Researcher: The target is acylphosphatase from Armatimonadota.

Target sequence: MTGYRIVVRGQVQGVGFRAFVYREATYVGLRGRVWNRSDGGVEIVAYAEGPSTLDSFVVRLQQGPGRIDSVEVDSHVGEPPSNFDIGPTH

Starting minibinder sequence: SLKEKIEDLKRRVRERLEERGEKVKSVDVDAFGVEEKDGKIYAILMFLIVEKEDGGELTAHIYREGVEVIIETEDEELKEILEELLRELR

Modelled complex:
């Protein structure tokens, strides 16, 4: 599977952004996790069969609640979980 | 206000878990698609995340399906607590 690590910065905590991310990721069948960062951003690790699904998902993040100031995307190598879930603040 | 009701929910969940012997590090809530009617709060999608002092996590997915509020969680204790609290807060 292809894996991305995505860091979203802006006014994205306490506005329902993680719930939006969960909904979008579950709809397209991604595996992974989303959580608040201690520095005020949101971090996502997501896996899909190919990069086109992940690229589309990253674009759709702009439709979420709050205000996005930046999105950083990196390749991520890891073991995909079976589902997509929300985790505690890191 | 919605913010006050969410903070009250977080506090009450913590209290109920501690009454049952759990050591709670934090309770977090994220919500998307919130509606308010007749003094009641309905979210299309709400996540509640509990981090325990031992590093364990409890999560619940709370959403509206028609006129019903659905609580999805793998933790039976958390489910009972949320069912009680959501009835009391209505």
């Amino acid at each position: 599977m292809t894996g991305y690590r995505i860091v979203v910065r802006g006014q994205v905590q306490g506005v329902g952004f993680r719930a939006f991310v969960y909904r979008e990721a579950t709809y397209v069948g991604l595996r992974g996790r989303v959580w608040n960062r201690s520095d005020g951003g949101v971090e996502i690790v997501a896996y899909a069969e190919g990069p086109s699904t992940l690229d589309s998902f990253v674009v759709r993040l702009q439709q979420g609640p709050g205000r996005i100031d930046s999105v950083e995307v990196d390749s991520h190598v890891g073991e995909p979980p079976s589902n997509f879930d929300i985790g505690p603040t890191h | 206000s919605l913010k006050e009701k969410i903070e009250d929910l977080k506090r009450r969940v913590r209290e109920r878990l501690e009454e049952r012997g759990e050591k709670v590090k934090s309770v977090d809530v994220d919500a998307f698609g919130v509606e308010e009617k007749d003094g009641k709060i309905y979210a299309i999608l709400m996540f509640l995340i509990v981090e325990k002092e031992d590093g364990g996590e409890l999560t619940a997915h709370i959403y509206r399906e028609g006129v019903e509020v659905i609580i999805e969680t793998e933790d039976e204790e958390l489910k009972e607590i949320l069912e009680e609290l959501l009835r009391e807060l209505r």

Modeller: All structures and binding outcomes here are computed predictions, not measurements.

Researcher: The first step changes the binder's valine 13 to alanine in helix 1 and threonine 59 to isoleucine in strand 4. What happens?

Modeller: A predicted gain makes this the incumbent, the design that further edits build on. The starting binder has no reliable placement, whereas this one settles with Ile59 grazing the target's Ile86. Ala13 makes no lasting contact. A greasier residue 59 plausibly suits that hydrophobic neighbour, but either edit could be responsible.

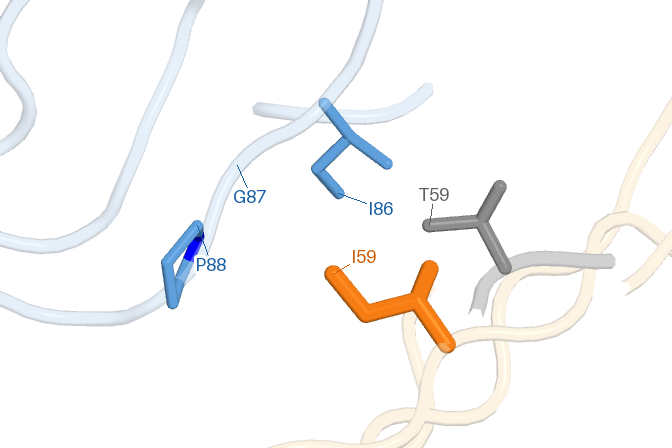
Threonine 59 to isoleucine, with the old side chain gray, the new one orange, and target residues Ile86, Gly87 and Pro88 blue. Only one of the repeated predictions is pictured each time, with dashes for its possible hydrogen bonds; the text goes by what most predictions agree on, which may be fewer bonds.

Researcher: What about phenylalanine 32 to valine in strand 1, with isoleucine 59 to valine?

Modeller: That is a predicted loss, so the incumbent stays. The binder's Phe32 rests against the target's helical Ala19, Phe20 and Arg23. With both side chains shortened, the placement becomes uncertain, perhaps because they no longer reach their partners.

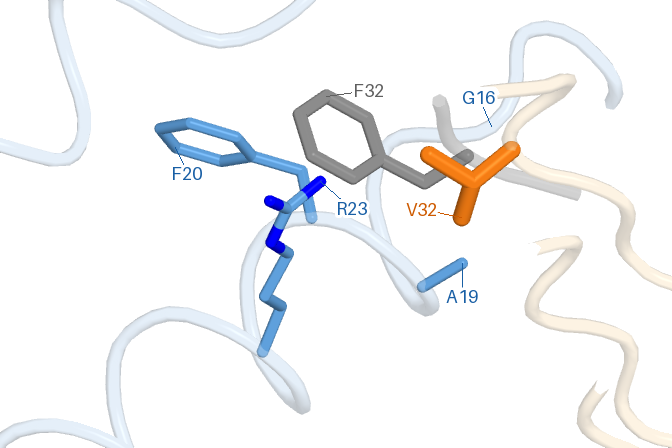
Phenylalanine 32 to valine, beside target Ala19, Phe20 and Arg23.

Researcher: And aspartate 30 to tyrosine in strand 1, with leucine 45 to asparagine in strand 3?

Modeller: A large predicted loss, with no dependable binding arrangement. The binder's Asp30 hydrogen-bonds to the backbone of target Gly16, Arg18 and Ala19 and forms a salt bridge with that arginine, while Leu45 lies against target Ala19 and Tyr22. Tyrosine lacks the compact carboxylate and asparagine makes a hydrophobic contact polar, so either could hurt.

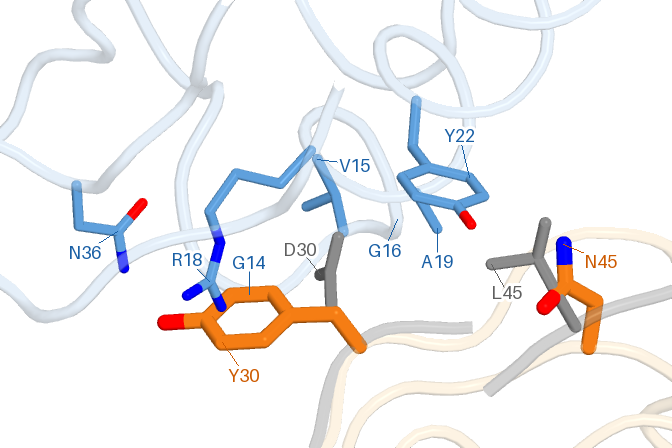
Aspartate 30 to tyrosine and leucine 45 to asparagine, overlaid on the earlier pose near target Gly16, Arg18, Ala19 and Tyr22.

Researcher: How does phenylalanine 32 to tyrosine fare?

Modeller: The prediction is about level, and the edit is not kept. The ring still meets target Phe20 and Arg23, trading Ala19 for Pro65, so there seems to be room for the hydroxyl.

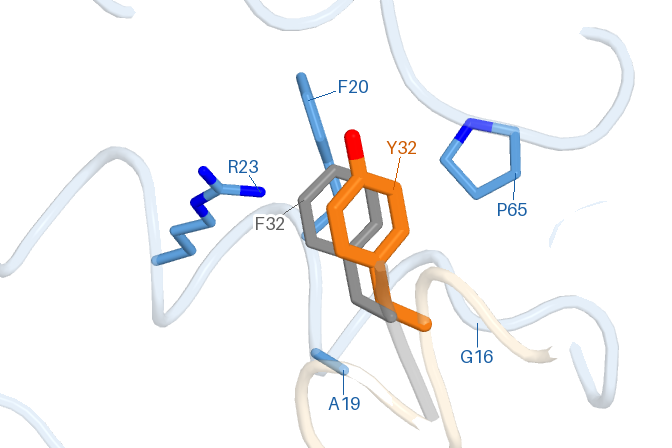
Phenylalanine 32 to tyrosine, among target Ala19, Phe20, Arg23 and Pro65.

Researcher: And phenylalanine 32 to glutamate?

Modeller: Essentially no predicted change, so Phe32 remains. The ring's packing gives way to a salt bridge with the target's Arg23, which may compensate. Arginine offers both a hydrocarbon stem to lean on and a charged tip to pair with.

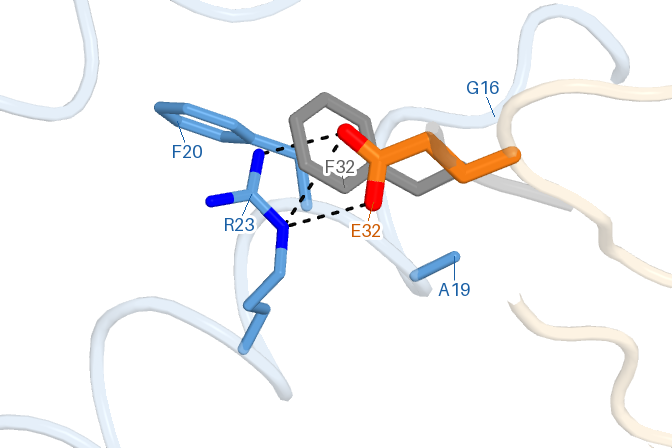
Phenylalanine 32 to glutamate, near target Ala19, Phe20 and Arg23.

Researcher: Suppose phenylalanine 32 to glutamate comes with phenylalanine 47 to lysine, in strand 3.

Modeller: Then the predicted loss is large, and the binder has no clear seat. Its Phe47 normally nestles among target Ala19, Tyr22 and Ile86. Since Glu32 alone is tolerated, the likely problem is putting charged lysine in that hydrophobic patch, though losing both rings together may also matter.

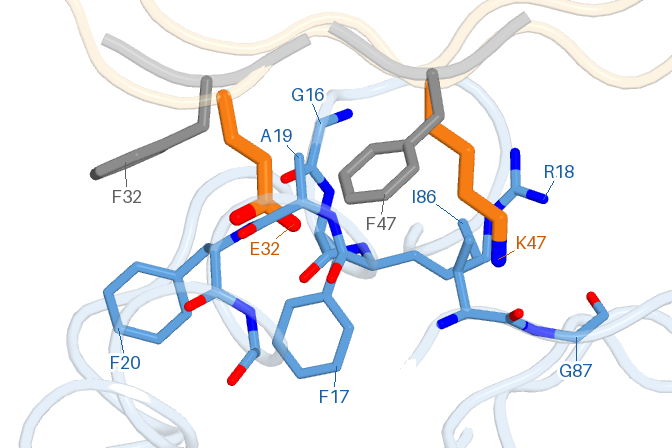
Phenylalanine 32 to glutamate and phenylalanine 47 to lysine, overlaid on the earlier pose by target Ala19, Phe20 and Ile86.

Researcher: Next is isoleucine 44 to alanine in strand 3, with glutamate 83 to arginine in helix 2.

Modeller: This gives a predicted gain, and both edits join the incumbent. The binder's Ile44 only brushes target Arg23, Ala44 has no persistent contact, and residue 83 has none in either form. The contacts don't explain the gain.

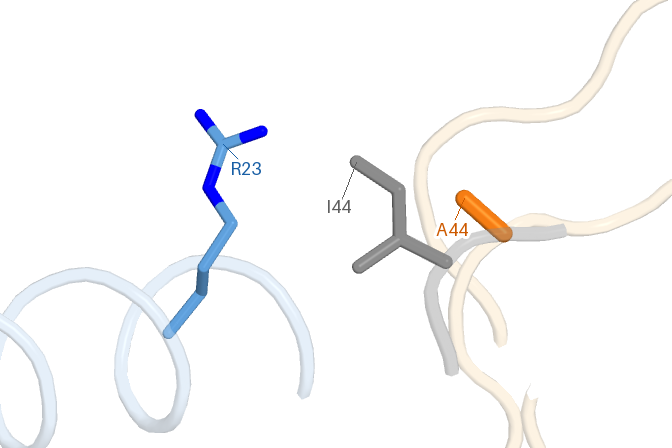
Isoleucine 44 to alanine, with target Arg23.

Researcher: What does phenylalanine 32 to tyrosine do on this incumbent?

Modeller: It leaves the prediction much the same and is set aside. Either ring sits against target Ala19, Phe20, Arg23 and Pro65, suggesting that the hydroxyl adds little.

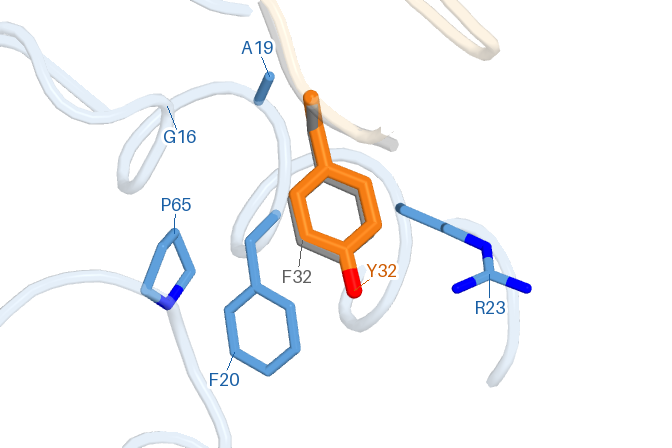
Phenylalanine 32 to tyrosine, beside target Ala19, Phe20, Arg23 and Pro65.

Researcher: And alanine 31 to valine, in strand 1?

Modeller: A loss is predicted. The binder's Ala31 skims target Val15, Gly16 and Ala19, and valine keeps only the light touches on Gly16 and Ala19. A branched side chain may fit poorly where the strand approaches this target loop.

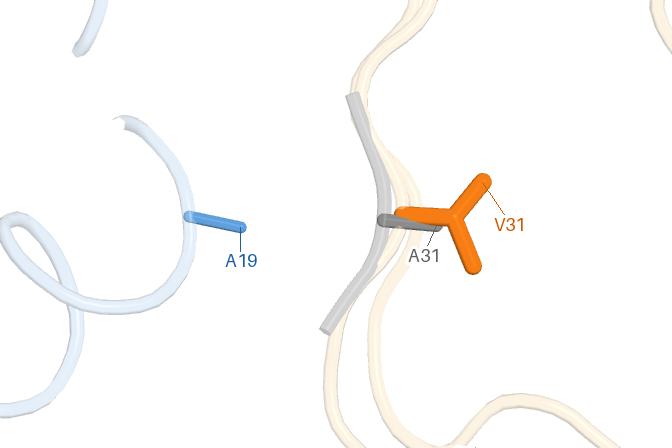
Alanine 31 to valine, next to target Ala19.

Researcher: What of glutamate 57 to alanine and isoleucine 59 to tyrosine, both in strand 4?

Modeller: They bring a large predicted loss and leave the placement unresolved. In the incumbent, Glu57 forms a salt bridge with target Arg33 and leans on target Pro88, while Ile59 sits against target Ile86. Alanine removes the charge and tyrosine may be too bulky, but this step cannot separate the effects.

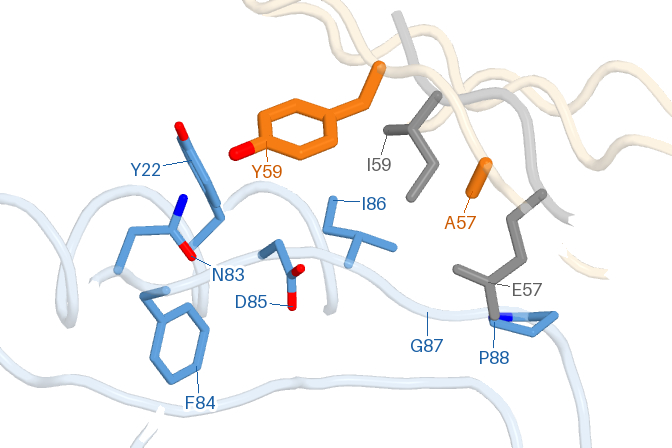
Isoleucine 59 to tyrosine and glutamate 57 to alanine, near target Tyr22, Ile86 and Pro88.

Researcher: How about lysine 3 to glutamate and aspartate 8 to glutamate, in helix 1?

Modeller: The prediction hardly moves, and neither is retained. These positions have no stable contact with the target before or after, which fits the result.

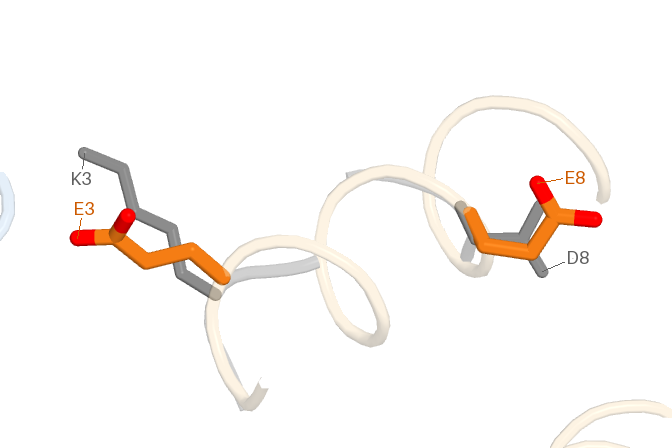
Lysine 3 to glutamate and aspartate 8 to glutamate, with no target residue close enough to draw.

Researcher: And threonine 73 to valine, in a binder loop?

Modeller: A large predicted gain puts Val73 into the incumbent. Neither side chain steadily touches the target, so contacts offer no explanation. Swapping a hydroxyl for a methyl might help the binder's own packing, but that is conjecture.

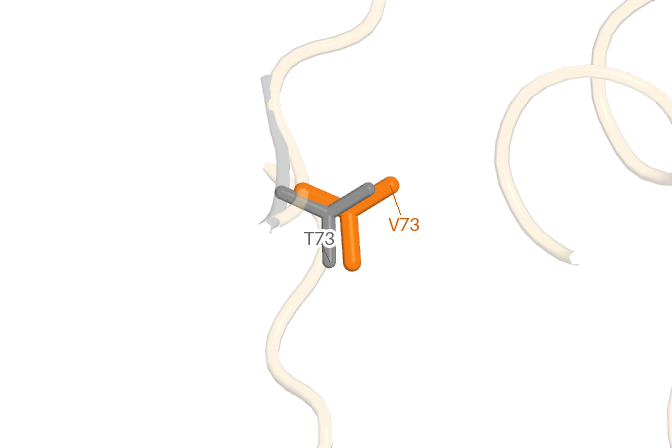
Threonine 73 to valine, with no target residue near enough to show.

Researcher: Now take alanine 31 to isoleucine, phenylalanine 32 to glutamate and arginine 83 to glutamate.

Modeller: Together they produce a large predicted loss. The binder's Ile31 grazes only target Gly16. Its Glu32 lies against target Arg23 and pairs with that charge, but gives up Ala19, Phe20 and Pro65. Binder residue 83 still makes no lasting contact. Bulk at 31 is a reasonable suspect, given the valine result, although no edit is isolated here.

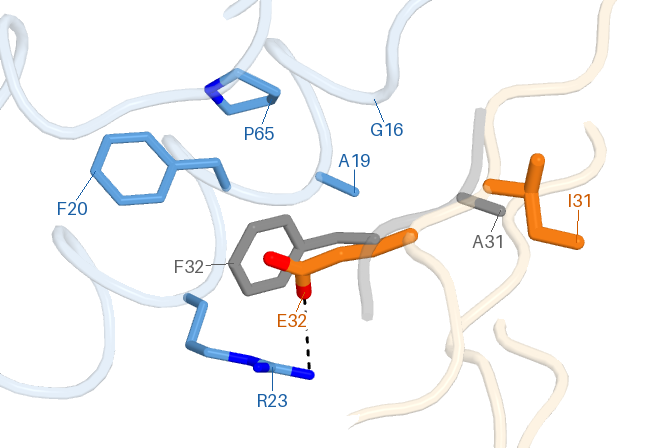
Phenylalanine 32 to glutamate and alanine 31 to isoleucine, with target Gly16, Ala19, Phe20 and Arg23.

Researcher: What follows from aspartate 30 to asparagine, plus leucine 45 to tyrosine and isoleucine 49 to leucine in strand 3?

Modeller: A large predicted loss, without a trustworthy placement. Asparagine lacks the charge that the binder's Asp30 presents to target Arg18 and the nearby backbone. Tyrosine adds bulk where Leu45 meets target Tyr22, and leucine reshapes the side chain lying on target Ile86 and Pro88. Any of these could contribute.

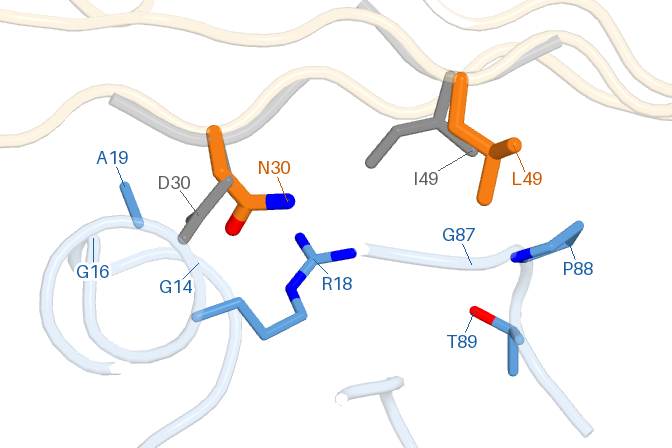
Aspartate 30 to asparagine and isoleucine 49 to leucine, overlaid on the earlier pose near target Gly16, Arg18, Ala19 and Pro88.

Researcher: And phenylalanine 32 to tyrosine with phenylalanine 47 to tryptophan?

Modeller: The predicted loss is large, and the binder no longer docks convincingly. Tyr32 alone is neutral on earlier incumbents, so suspicion falls on Trp47. Its double ring may not fit where phenylalanine sits among target Ala19, Tyr22 and Ile86.

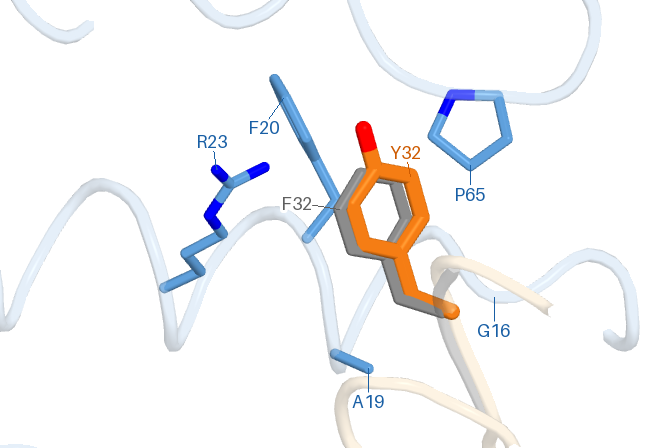
Phenylalanine 32 to tyrosine, near target Ala19, Phe20, Arg23 and Pro65.

Researcher: What about valine 29 to glycine in strand 1, with phenylalanine 47 to tryptophan?

Modeller: Again a large loss is predicted, with the placement in doubt. The binder's Val29 only brushes target Arg18, though glycine could loosen the strand. Tryptophan is common to this step and the previous one, strengthening the inference that position 47 has limited room.

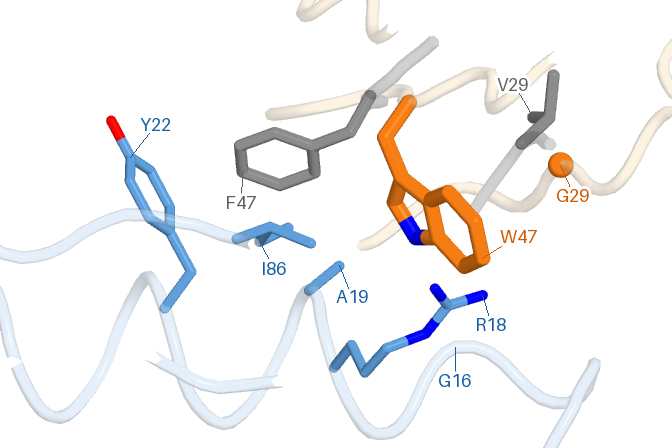
Phenylalanine 47 to tryptophan and valine 29 to glycine, with target Arg18, Ala19, Tyr22 and Ile86.

Researcher: Next come phenylalanine 32 to tyrosine, arginine 64 to isoleucine in strand 4, and arginine 87 to glutamate in helix 2.

Modeller: That is a predicted gain, and all three enter the incumbent. Tyr32 keeps the ring's contacts with target Ala19, Phe20, Arg23 and Pro65, while binder positions 64 and 87 have no steady target partner before or after. Tyrosine's earlier neutrality hints that replacing the arginines matters, but the contacts don't show why.

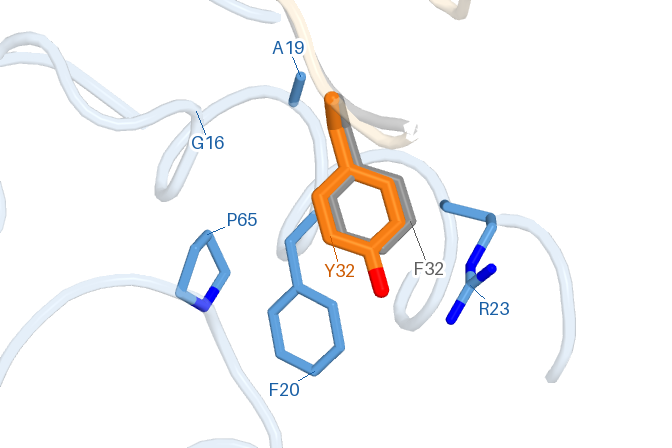
Phenylalanine 32 to tyrosine, alongside target Ala19, Phe20, Arg23 and Pro65.

Researcher: And glutamate 57 to glutamine?

Modeller: It causes a large predicted loss. The binder's Gln57 still rests on target Pro88, but the salt bridge to target Arg33 disappears. Because the side chains are nearly the same size, the negative charge is probably what counts.

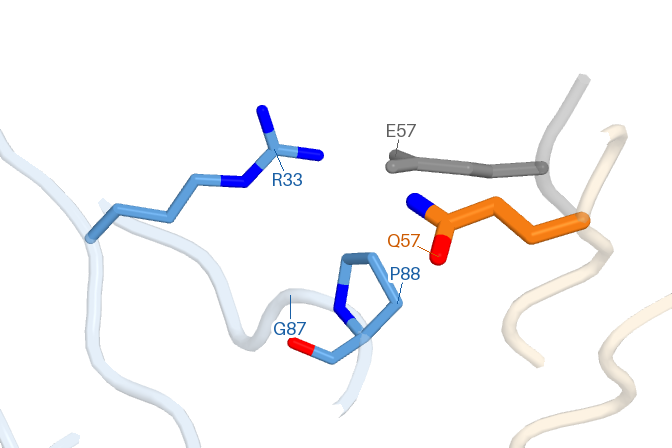
Glutamate 57 to glutamine, with target Arg33, Gly87 and Pro88.

Researcher: Which design is best overall?

Modeller: The incumbent carrying Ala13, Tyr32, Ala44, Ile59, Ile64, Val73, Arg83 and Glu87. It shows a large predicted gain over the start and has a confidently modelled interface.

Final sequence: SLKEKIEDLKRRARERLEERGEKVKSVDVDAYGVEEKDGKIYAALMFLIVEKEDGGELIAHIYIEGVEVIIEVEDEELKEILRELLEELR

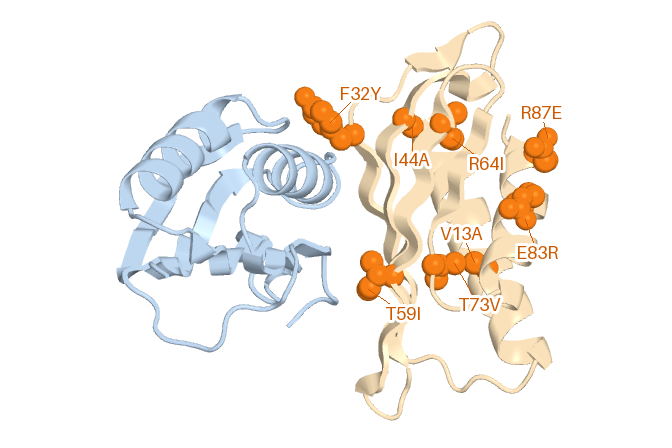
The final complex, with the target pale blue, the binder pale orange, and side chains that differ from the start as orange spheres.

Researcher: So what does this target want from a binder?

Modeller: The predictions favor a sheet with a hydrophobic centre flanked by acidic side chains. The clearest case for charge is the binder's Glu57, paired with target Arg33. On the other side, Asp30 engages target Arg18 and the backbone around it, although it is only ever replaced alongside other edits.

In the centre, they favor phenylalanine at 47 against target Ala19, Tyr22 and Ile86, with aliphatic neighbours: Ile49 on target Ile86 and Pro88, Ile59 nearby, and Leu45, which ends up against target Arg23. Position 32 accepts phenylalanine or tyrosine against the target helix, and glutamate is tolerated as a lone edit.

The final model also has binder Asp28 pairing with target Arg18, Glu51 resting on target Pro88, and His61 hydrogen-bonding to target Tyr22 and Asp85, though no step tests these.

The predictions argue against neutralizing Glu57 or enlarging Ala31 and, less directly, against replacing Asp30 or putting lysine or tryptophan at 47. They also favor keeping Val73, which brings a large predicted gain without any steady contact with the target.